Engineer: The site on this pseudouridine synthase mixes greasy strand side chains with exposed backbone and charged loops. A helical minibinder has to cover the first without stranding the others away from water.

The target sequence is: MTDVIRYNGETLKREKMTYVLLNKPKDYLTTTDDPQERKTIMQLVDKASKERIYPIGRLDRNTTGLILLTNDGDLTDKLSHPRHNITKIYHVELDKNLSQGDMNKIAYGIELEDGMMKPDEISYVAGGIKKEIGIQIHSGKNRIVRRLFEHLGYEVVKLDRVVYANLTKKDLPRGRWRYLDEKEIIQLKHLIK

The starting binder is: DDEEVFELLDYILEKIDEGSEDREDYLRIIERIIEEGSPKGRLLAKFAFILIRERDRDRERNR

Predicted starting complex, target first:
């Protein structure tokens, strides 16, 4: 049984904090409650904690890769705050090769309906073909990576979030989850101070 | 420069895929780029590790 303790209007919690990293497979929703009873990531992590945990942010149904879940409400609020925009890196596969000219347009920044989008970095993937793109961003806007390439007339065939903050897919196959280790938790909390 | 890093990583990925005995030396070079490279160089090197991990998994399945 977990007690909620308050002091000077602040909640001091004694519950055990759980931090889960999931490598989300395709076709799973990031919602906690789907009235259509579709597959959700909550089904994949149901054994990670007896207490309810919640995803930080969202990945589209057809987007794969790293998503963090926790019951640490303070961390969730801070990671979601626009001030603390966390670095994300995506592996993008397009329907056709990205021209160098379009690569340059993205690198300079693209005006989308909800504002300017300029990635931190964008490049072709070494060892790959020119329809495979690596892109690093801080934005959490809805479908931002997909909208960026669609604006220039490309279709995003595969989208995989391969880095979230300091977290990677190392030793974490598709569809599996793991707890964060202490160093990873400390590093995450340092990023939002 | 960033084009030189791209070509170096492409070469490294080819050598690791071929089973080079210098694999650990190549991995250390990639780590050095991640720690000390330009912003684009660091992105490229992080992707090189991602590809290496995926190729390692594929080799394990095919053994």
């Amino acid at each position: 049984m977990t007690d909620v303790i308050r002091y000077n209007g602040e909640t001091l919690k004694r519950e055990k904090m759980t931090y889960v990293l999931l490598n989300k497979p395709k076709d799973y929703l990031t919602t906690t409650d789907d009235p259509q009873e579709r597959k959700t990531i909550m089904q994949l992590v149901d054994k990670a904690s007896k207490e309810r945990i919640y995803p930080i942010g969202r990945l589209d149904r057809n987007t794969t890769g790293l998503i963090l879940l926790t019951n640490d409400g303070d961390l969730t609020d801070k990671l979601s705050h626009p001030r603390h925009n966390i670095t994300k890196i995506y592996h993008v596969e397009l329907d056709k090769n990205l021209s160098q000219g379009d690569m340059n347009k993205i690198a300079y920044g693209i005006e989308l309906e909800d504002g300017m989008m300029k990635p931190d970095e964008i490049s072709y993937v070494a060892g790959g073909i020119k329809k495979e793109i690596g892109i690093q961003i801080h934005s959490g806007k809805n479908r931002i990576v997909r909208r960026l390439f669609e604006h220039l007339g490309y279709e995003v065939v595969k989208l995989d979030r391969v880095v979230y903050a300091n977290l990677t897919k190392k030793d974490l196959p598709r569809g599996r989850w793991r707890y964060l280790d202490e160093k990873e938790i400390i590093q995450l909390k340092h990023l939002i101070k | 420069d960033d084009e030189e890093v791209f070509e170096l990583l492409d070469y490294i990925l080819e050598k690791i895929d071929e089973g080079s005995e210098d694999r650990e030396d190549y991995l250390r070079i990639i780590e050095r780029i991640i720690e000390e490279g330009s912003p684009k160089g660091r992105l490229l090197a992080k992707f090189a590790f991602i590809l290496i991990r995926e190729r390692d998994r594929d080799r394990e399945r095919n053994r």

Analyst: Every structure and outcome here comes from computational prediction of the interface, not from measurement. Each design is compared with its parent, the best binder so far. Swaps are always in the binder, and the residues they touch belong to the target.

Engineer: Binder F6, in helix 1, rests on target Y124, V125 and A126, and P39, in helix 3, on E121. Tell me whether F6L with P39K affects binding.

Analyst: It seems to: predicted binding weakens, and the parent stays. The model cannot place this binder reliably. Leucine may cover less of that patch than the ring does, but either swap could be responsible.

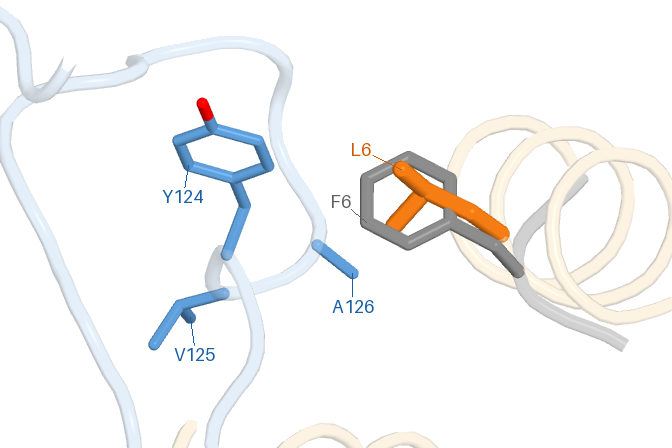
F6L beside target Y124, V125 and A126, with the old side chain gray, the new one orange and target residues blue. Here and below, any dashes link polar atoms that lie close in one sampled model; the text counts only contacts that most of the models share.

Engineer: L51, in helix 3, touches target V125. How does L51F look for binding?

Analyst: Unremarkable, with predicted binding about unchanged, so L51 stays. The ring keeps V125 and also reaches H91, but the extra contact brings no evident benefit.

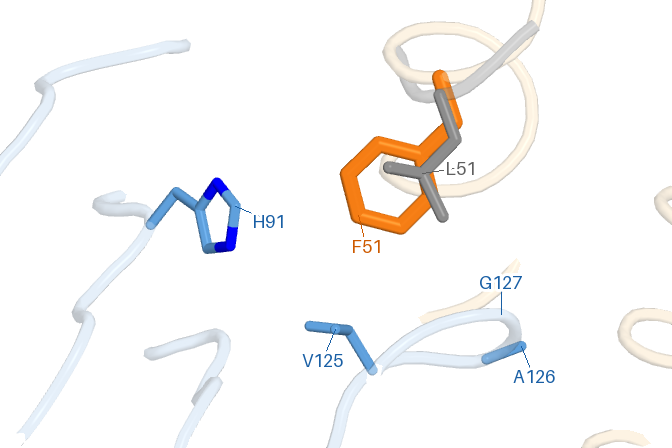
L51F near target H91 and V125.

Engineer: F47, in helix 3, spreads across target I89, Y90, H91, V125, G134 and V162. Is F47L predicted to be the better binder?

Analyst: Yes, predicted better, and it becomes the parent. Leucine keeps only G134, so the contacts don't explain the gain. Perhaps the ring is too bulky for the helix to sit comfortably against the strands.

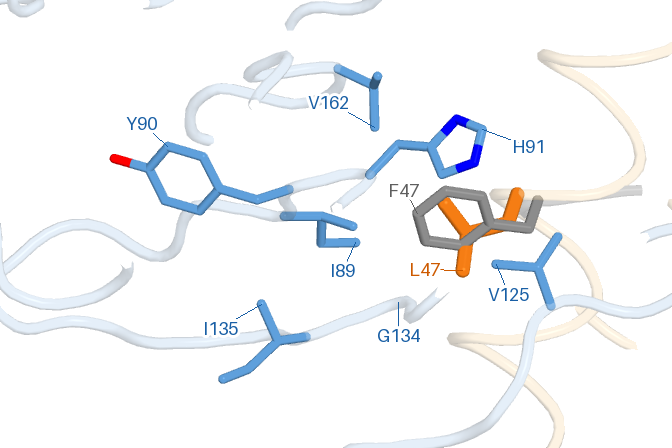
F47L among target I89, H91, V125, G134 and V162.

Engineer: L9 grazes target A126, while R57 hydrogen-bonds to the K169 backbone and leans on P173. In the model, does L9Y with R57K tighten or loosen the complex?

Analyst: It loosens it greatly, and both are dropped. No dependable bound arrangement emerges. Tyrosine might crowd helix 1, or lysine might miss arginine's hydrogen bond.

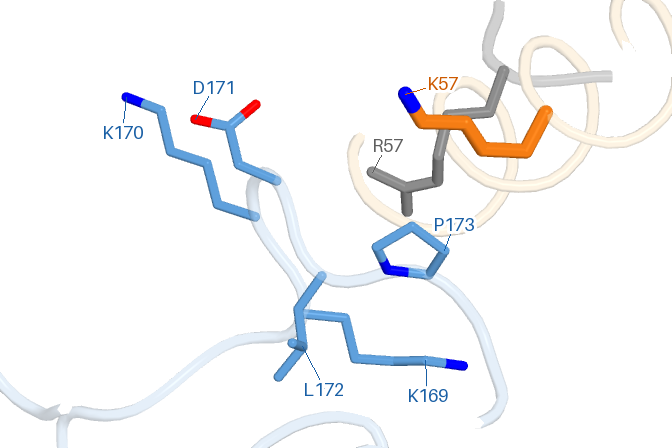
R57K beside the target loop from K169 to P173.

Engineer: K40 lies against target S123, and I50 against V162. Tell me whether K40Y with I50M affects binding.

Analyst: It seems to: modelled binding weakens sharply, so the parent stands. The binder's position becomes uncertain. A bulky ring at 40 or a longer, floppier chain at 50 could each unsettle helix 3.

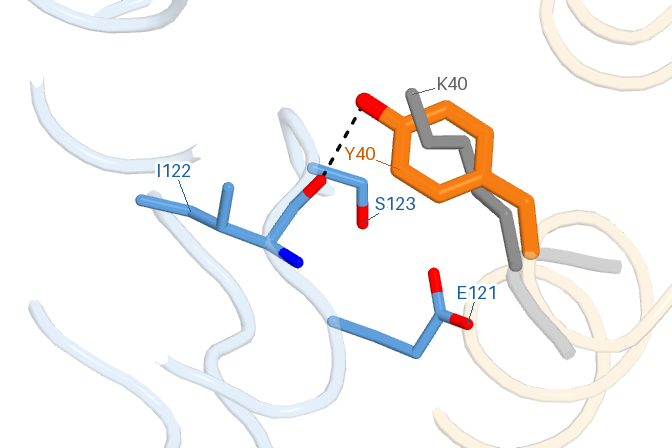
K40Y near target E121, I122 and S123.

Engineer: F6 covers target Y124 through A126, and D10 hydrogen-bonds to the G127 backbone. How does F6K with D10E look?

Analyst: Poor; predicted binding deteriorates, and neither is kept. K6 only brushes Y124 and A126, and E10 touches A126 without the hydrogen bond. Binder L43 gains target G134, but that apparently doesn't make up for helix 1's losses.

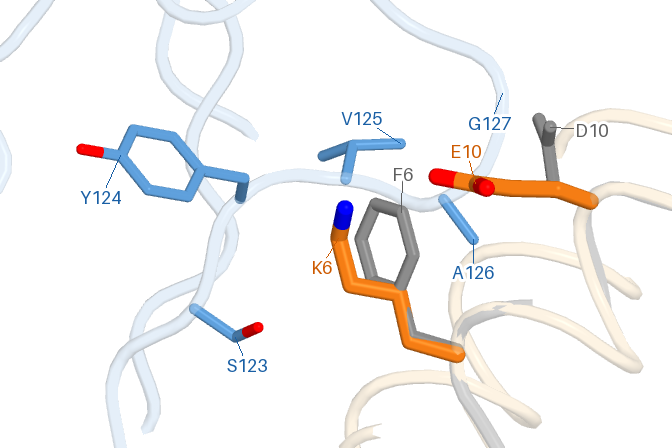
F6K and D10E along target S123 to G127.

Engineer: L43 sits on target I89, E121 and I122. R53 presses against K170, positive against positive. Is L43H with R53K predicted to be the better binder?

Analyst: No, predicted comparable, so the parent remains. H43 touches E121, G134 and I135 and hydrogen-bonds to S123 and the G134 backbone, while K53 has no lasting contact. Elsewhere, binder L13 gains G127, P39 loses E121, and K40 meets E121 and hydrogen-bonds to the I122 backbone. New polar contacts may roughly offset lost hydrophobic packing.

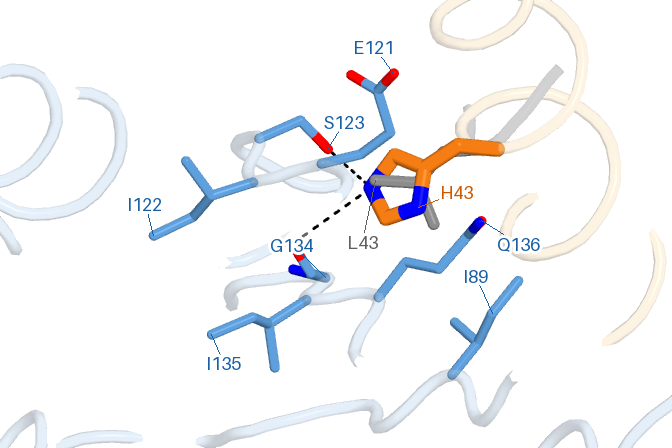
L43H among target I89, E121, S123, G134 and I135.

Engineer: Take that same leucine on I89, E121 and I122. In the model, does L43S alone tighten or loosen the complex?

Analyst: It loosens it severely, and L43 stays. The binder no longer docks convincingly. Since histidine is tolerated, at least alongside R53K, serine's small size is a likelier problem than polarity alone.

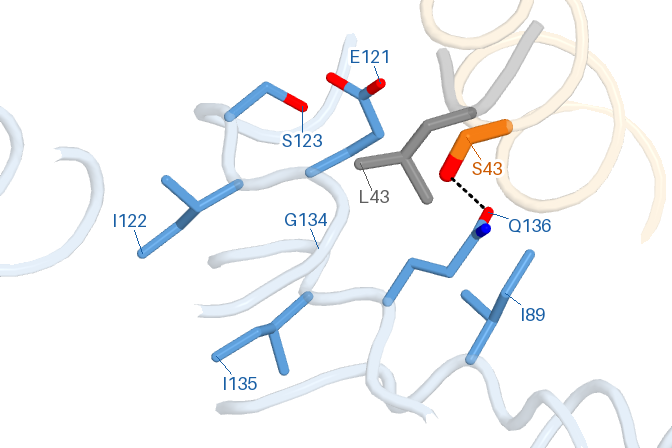
L43S near target I89, E121 and I122.

Engineer: L44 touches target S123, while F49, also in helix 3, has no consistent partner. Tell me whether L44M with F49D affects binding.

Analyst: It seems to: predicted binding improves, and both swaps enter the parent. M44 still touches S123 and D49 still lacks a partner, so the contacts offer no explanation. Methionine may fit better, or added negative charge may suit the target's lysines.

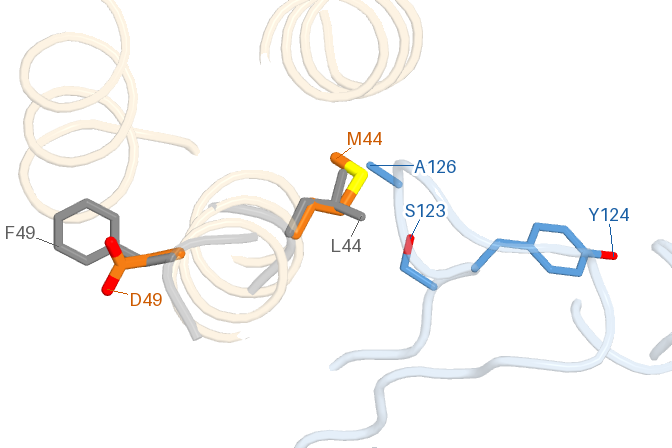
L44M and F49D with target S123, Y124 and A126.

Engineer: I50 rests on target V162. E54 forms a salt bridge with K169 but lies near the acidic D160. How does I50L with E54D look?

Analyst: Unremarkable, with computed binding about the same, so neither carries forward. L50 touches V162, K169 and K170, and D54 keeps the bridge while clearing D160. Both swaps conserve the chemistry, which probably explains the tie.

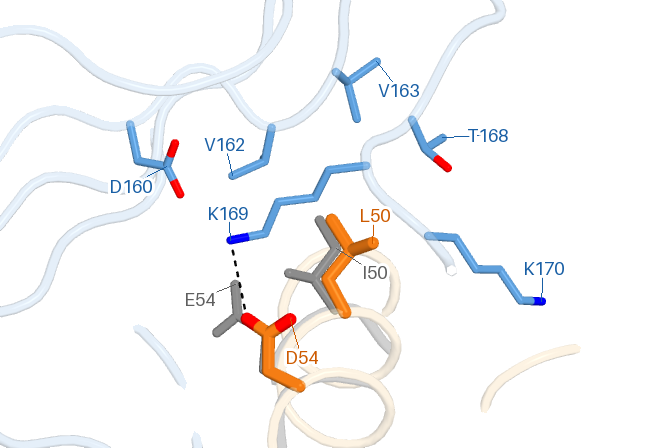
I50L and E54D near target D160, V162, K169 and K170.

Engineer: R53 still sits near the target's positive K170. Is R53D predicted to be the better binder?

Analyst: Yes, predicted far better, and it is the new parent. D53 lies against K170 and hydrogen-bonds to the backbone of D171, despite that residue's negative charge. Binder D49 now forms a salt bridge with K170, and I50 reaches K169. Reversing the charge likely turns repulsion into attraction, which lysine at 53 could not do.

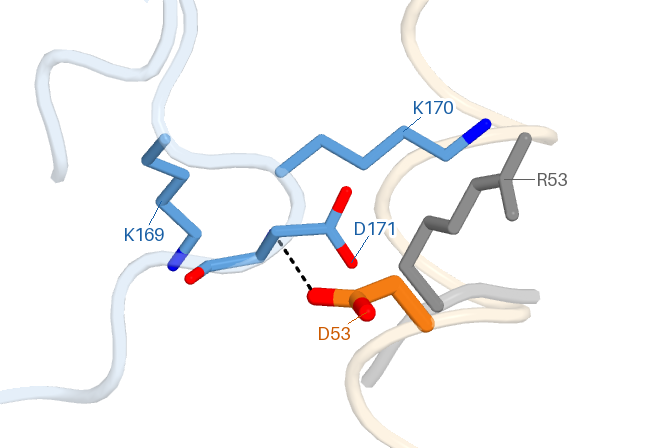
R53D beside target K169, K170 and D171.

Engineer: L47 touches only target G134. In the model, does L47F tighten or loosen this parent's complex?

Analyst: It loosens it, so leucine stays. The ring regains I89, Y90, H91, V125 and V162 alongside G134. Leucine now ranks higher in two backgrounds, suggesting that fit matters more here than breadth of contact.

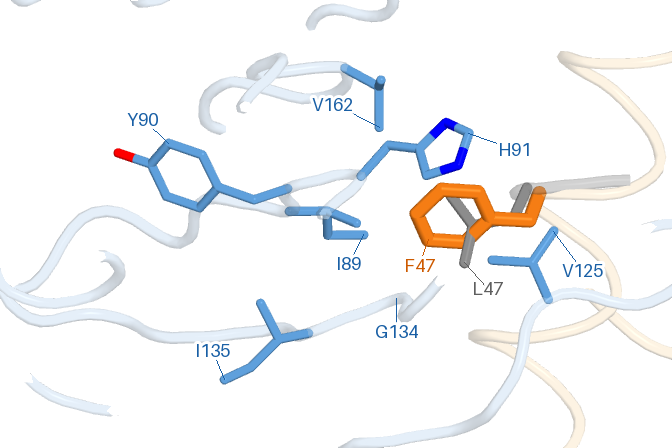
L47F among target I89, H91, V125, G134 and V162.

Engineer: P39 meets target E121, and M44 meets S123. Tell me whether P39R with M44T affects binding.

Analyst: It seems to: expected binding weakens greatly, and both are discarded. There is no trustworthy placement to inspect. Proline may help start helix 3, and threonine is a poor helix former, so either swap could disturb it.

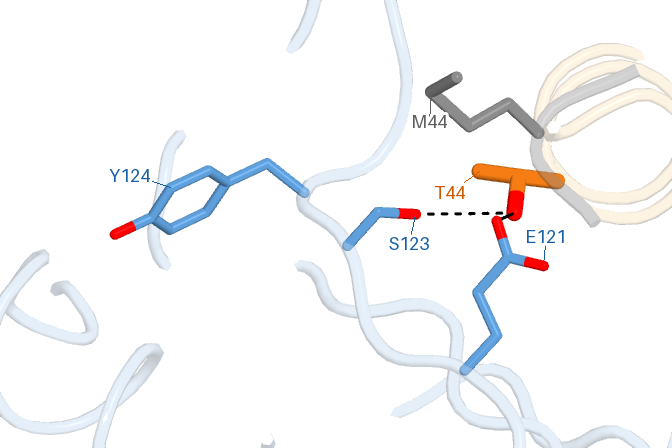
M44T near target E121, S123 and Y124.

Engineer: L13, in helix 1, contacts target A126 and G127, and I50 contacts V162 and K169. How does L13F with I50F look?

Analyst: Very poor; predicted binding deteriorates steeply, and the parent holds. F13 keeps only G127, while F50 keeps both partners. Binder L43 gains I135 and L47 gains H91, but D49 and D53 stop packing against K170, and D53 loses its hydrogen bond to D171. The added bulk may shift the binder away from that loop.

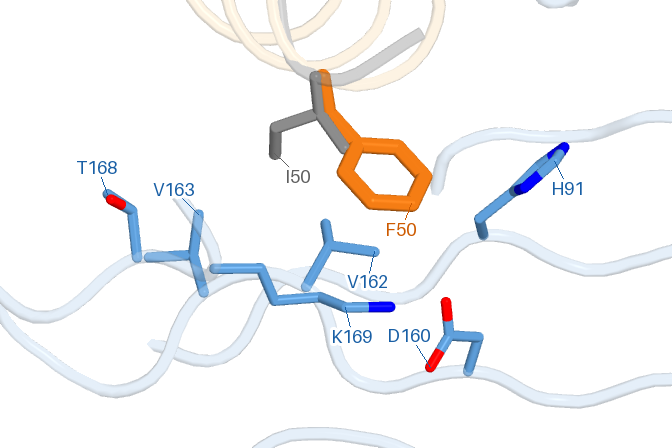
I50F near target H91, V162 and K169.

Engineer: L9 skims target A126. E54 lies along K169 and bridges to it, close to D160. Is L9V with E54W predicted to be the better binder?

Analyst: No, predicted far worse, so neither is kept. V9 settles against A126, but W54 finds no stable contact. The lost salt bridge is the likely cause, since the design with D54 retains it and holds level, though V9 may contribute.

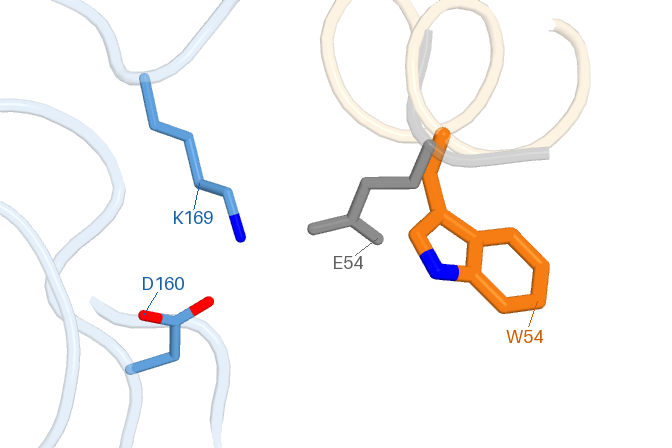
E54W beside target D160 and K169.

Engineer: L47 sits over target G134. In the model, does L47D tighten or loosen the complex?

Analyst: It loosens it drastically, and leucine stays. D47 hydrogen-bonds to H91 and touches H91 and V125, while binder I50 gains H91 and L51 gains G127. Stripping water from a carboxylate on this largely nonpolar patch probably costs more than those contacts return.

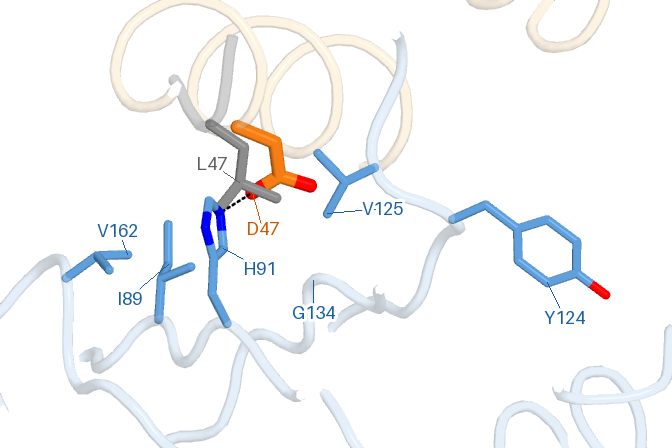
L47D among target H91, V125 and G134.

Engineer: Which design ranks highest overall?

Analyst: The one carrying L44M, F47L, F49D and R53D, which is predicted to bind far better than the start and has a confidently modelled interface.

Its sequence is: DDEEVFELLDYILEKIDEGSEDREDYLRIIERIIEEGSPKGRLMAKLADILIDERDRDRERNR

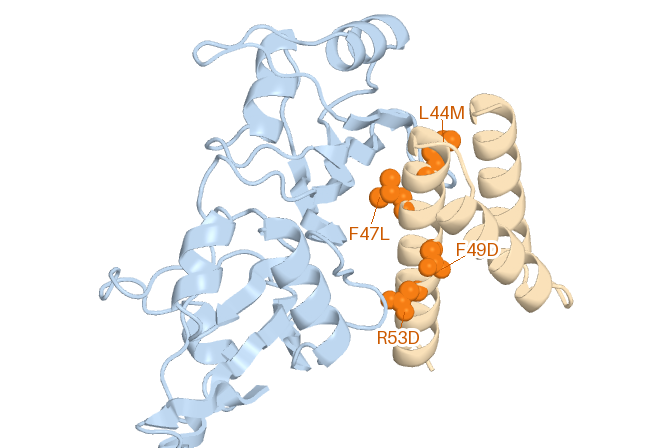
The whole final complex, with the target pale blue, the binder pale orange and side chains that differ from the start as orange spheres.

Engineer: So what does this target want from a binder?

Analyst: The predictions favor medium-sized nonpolar side chains where helix 3 crosses the target's strands: L43 on I89 and I122, L47 on G134, and I50 on V162. Histidine at 43 and leucine at 50 appear tolerable in paired swaps. Facing the target's lysine loop, they favor acids, most clearly D53 by K170, with D49 bridging to K170 and an acid at 54 bridging to K169. M44, on S123, arrives with D49, so neither earns separate credit. In helix 1, they favor keeping aromatic F6, the D10 hydrogen bond and aliphatic L13 along target Y124 to G127, though that evidence comes from paired swaps too.

They argue against phenylalanine or aspartate at 47, a side chain as small as serine at 43, and positive charge at 53. Less certainly, they disfavor aromatic rings at 13, 50 and 54 and replacing P39 with a basic residue. Added contacts alone are a poor guide to predicted binding here; size and charge have to suit the spot.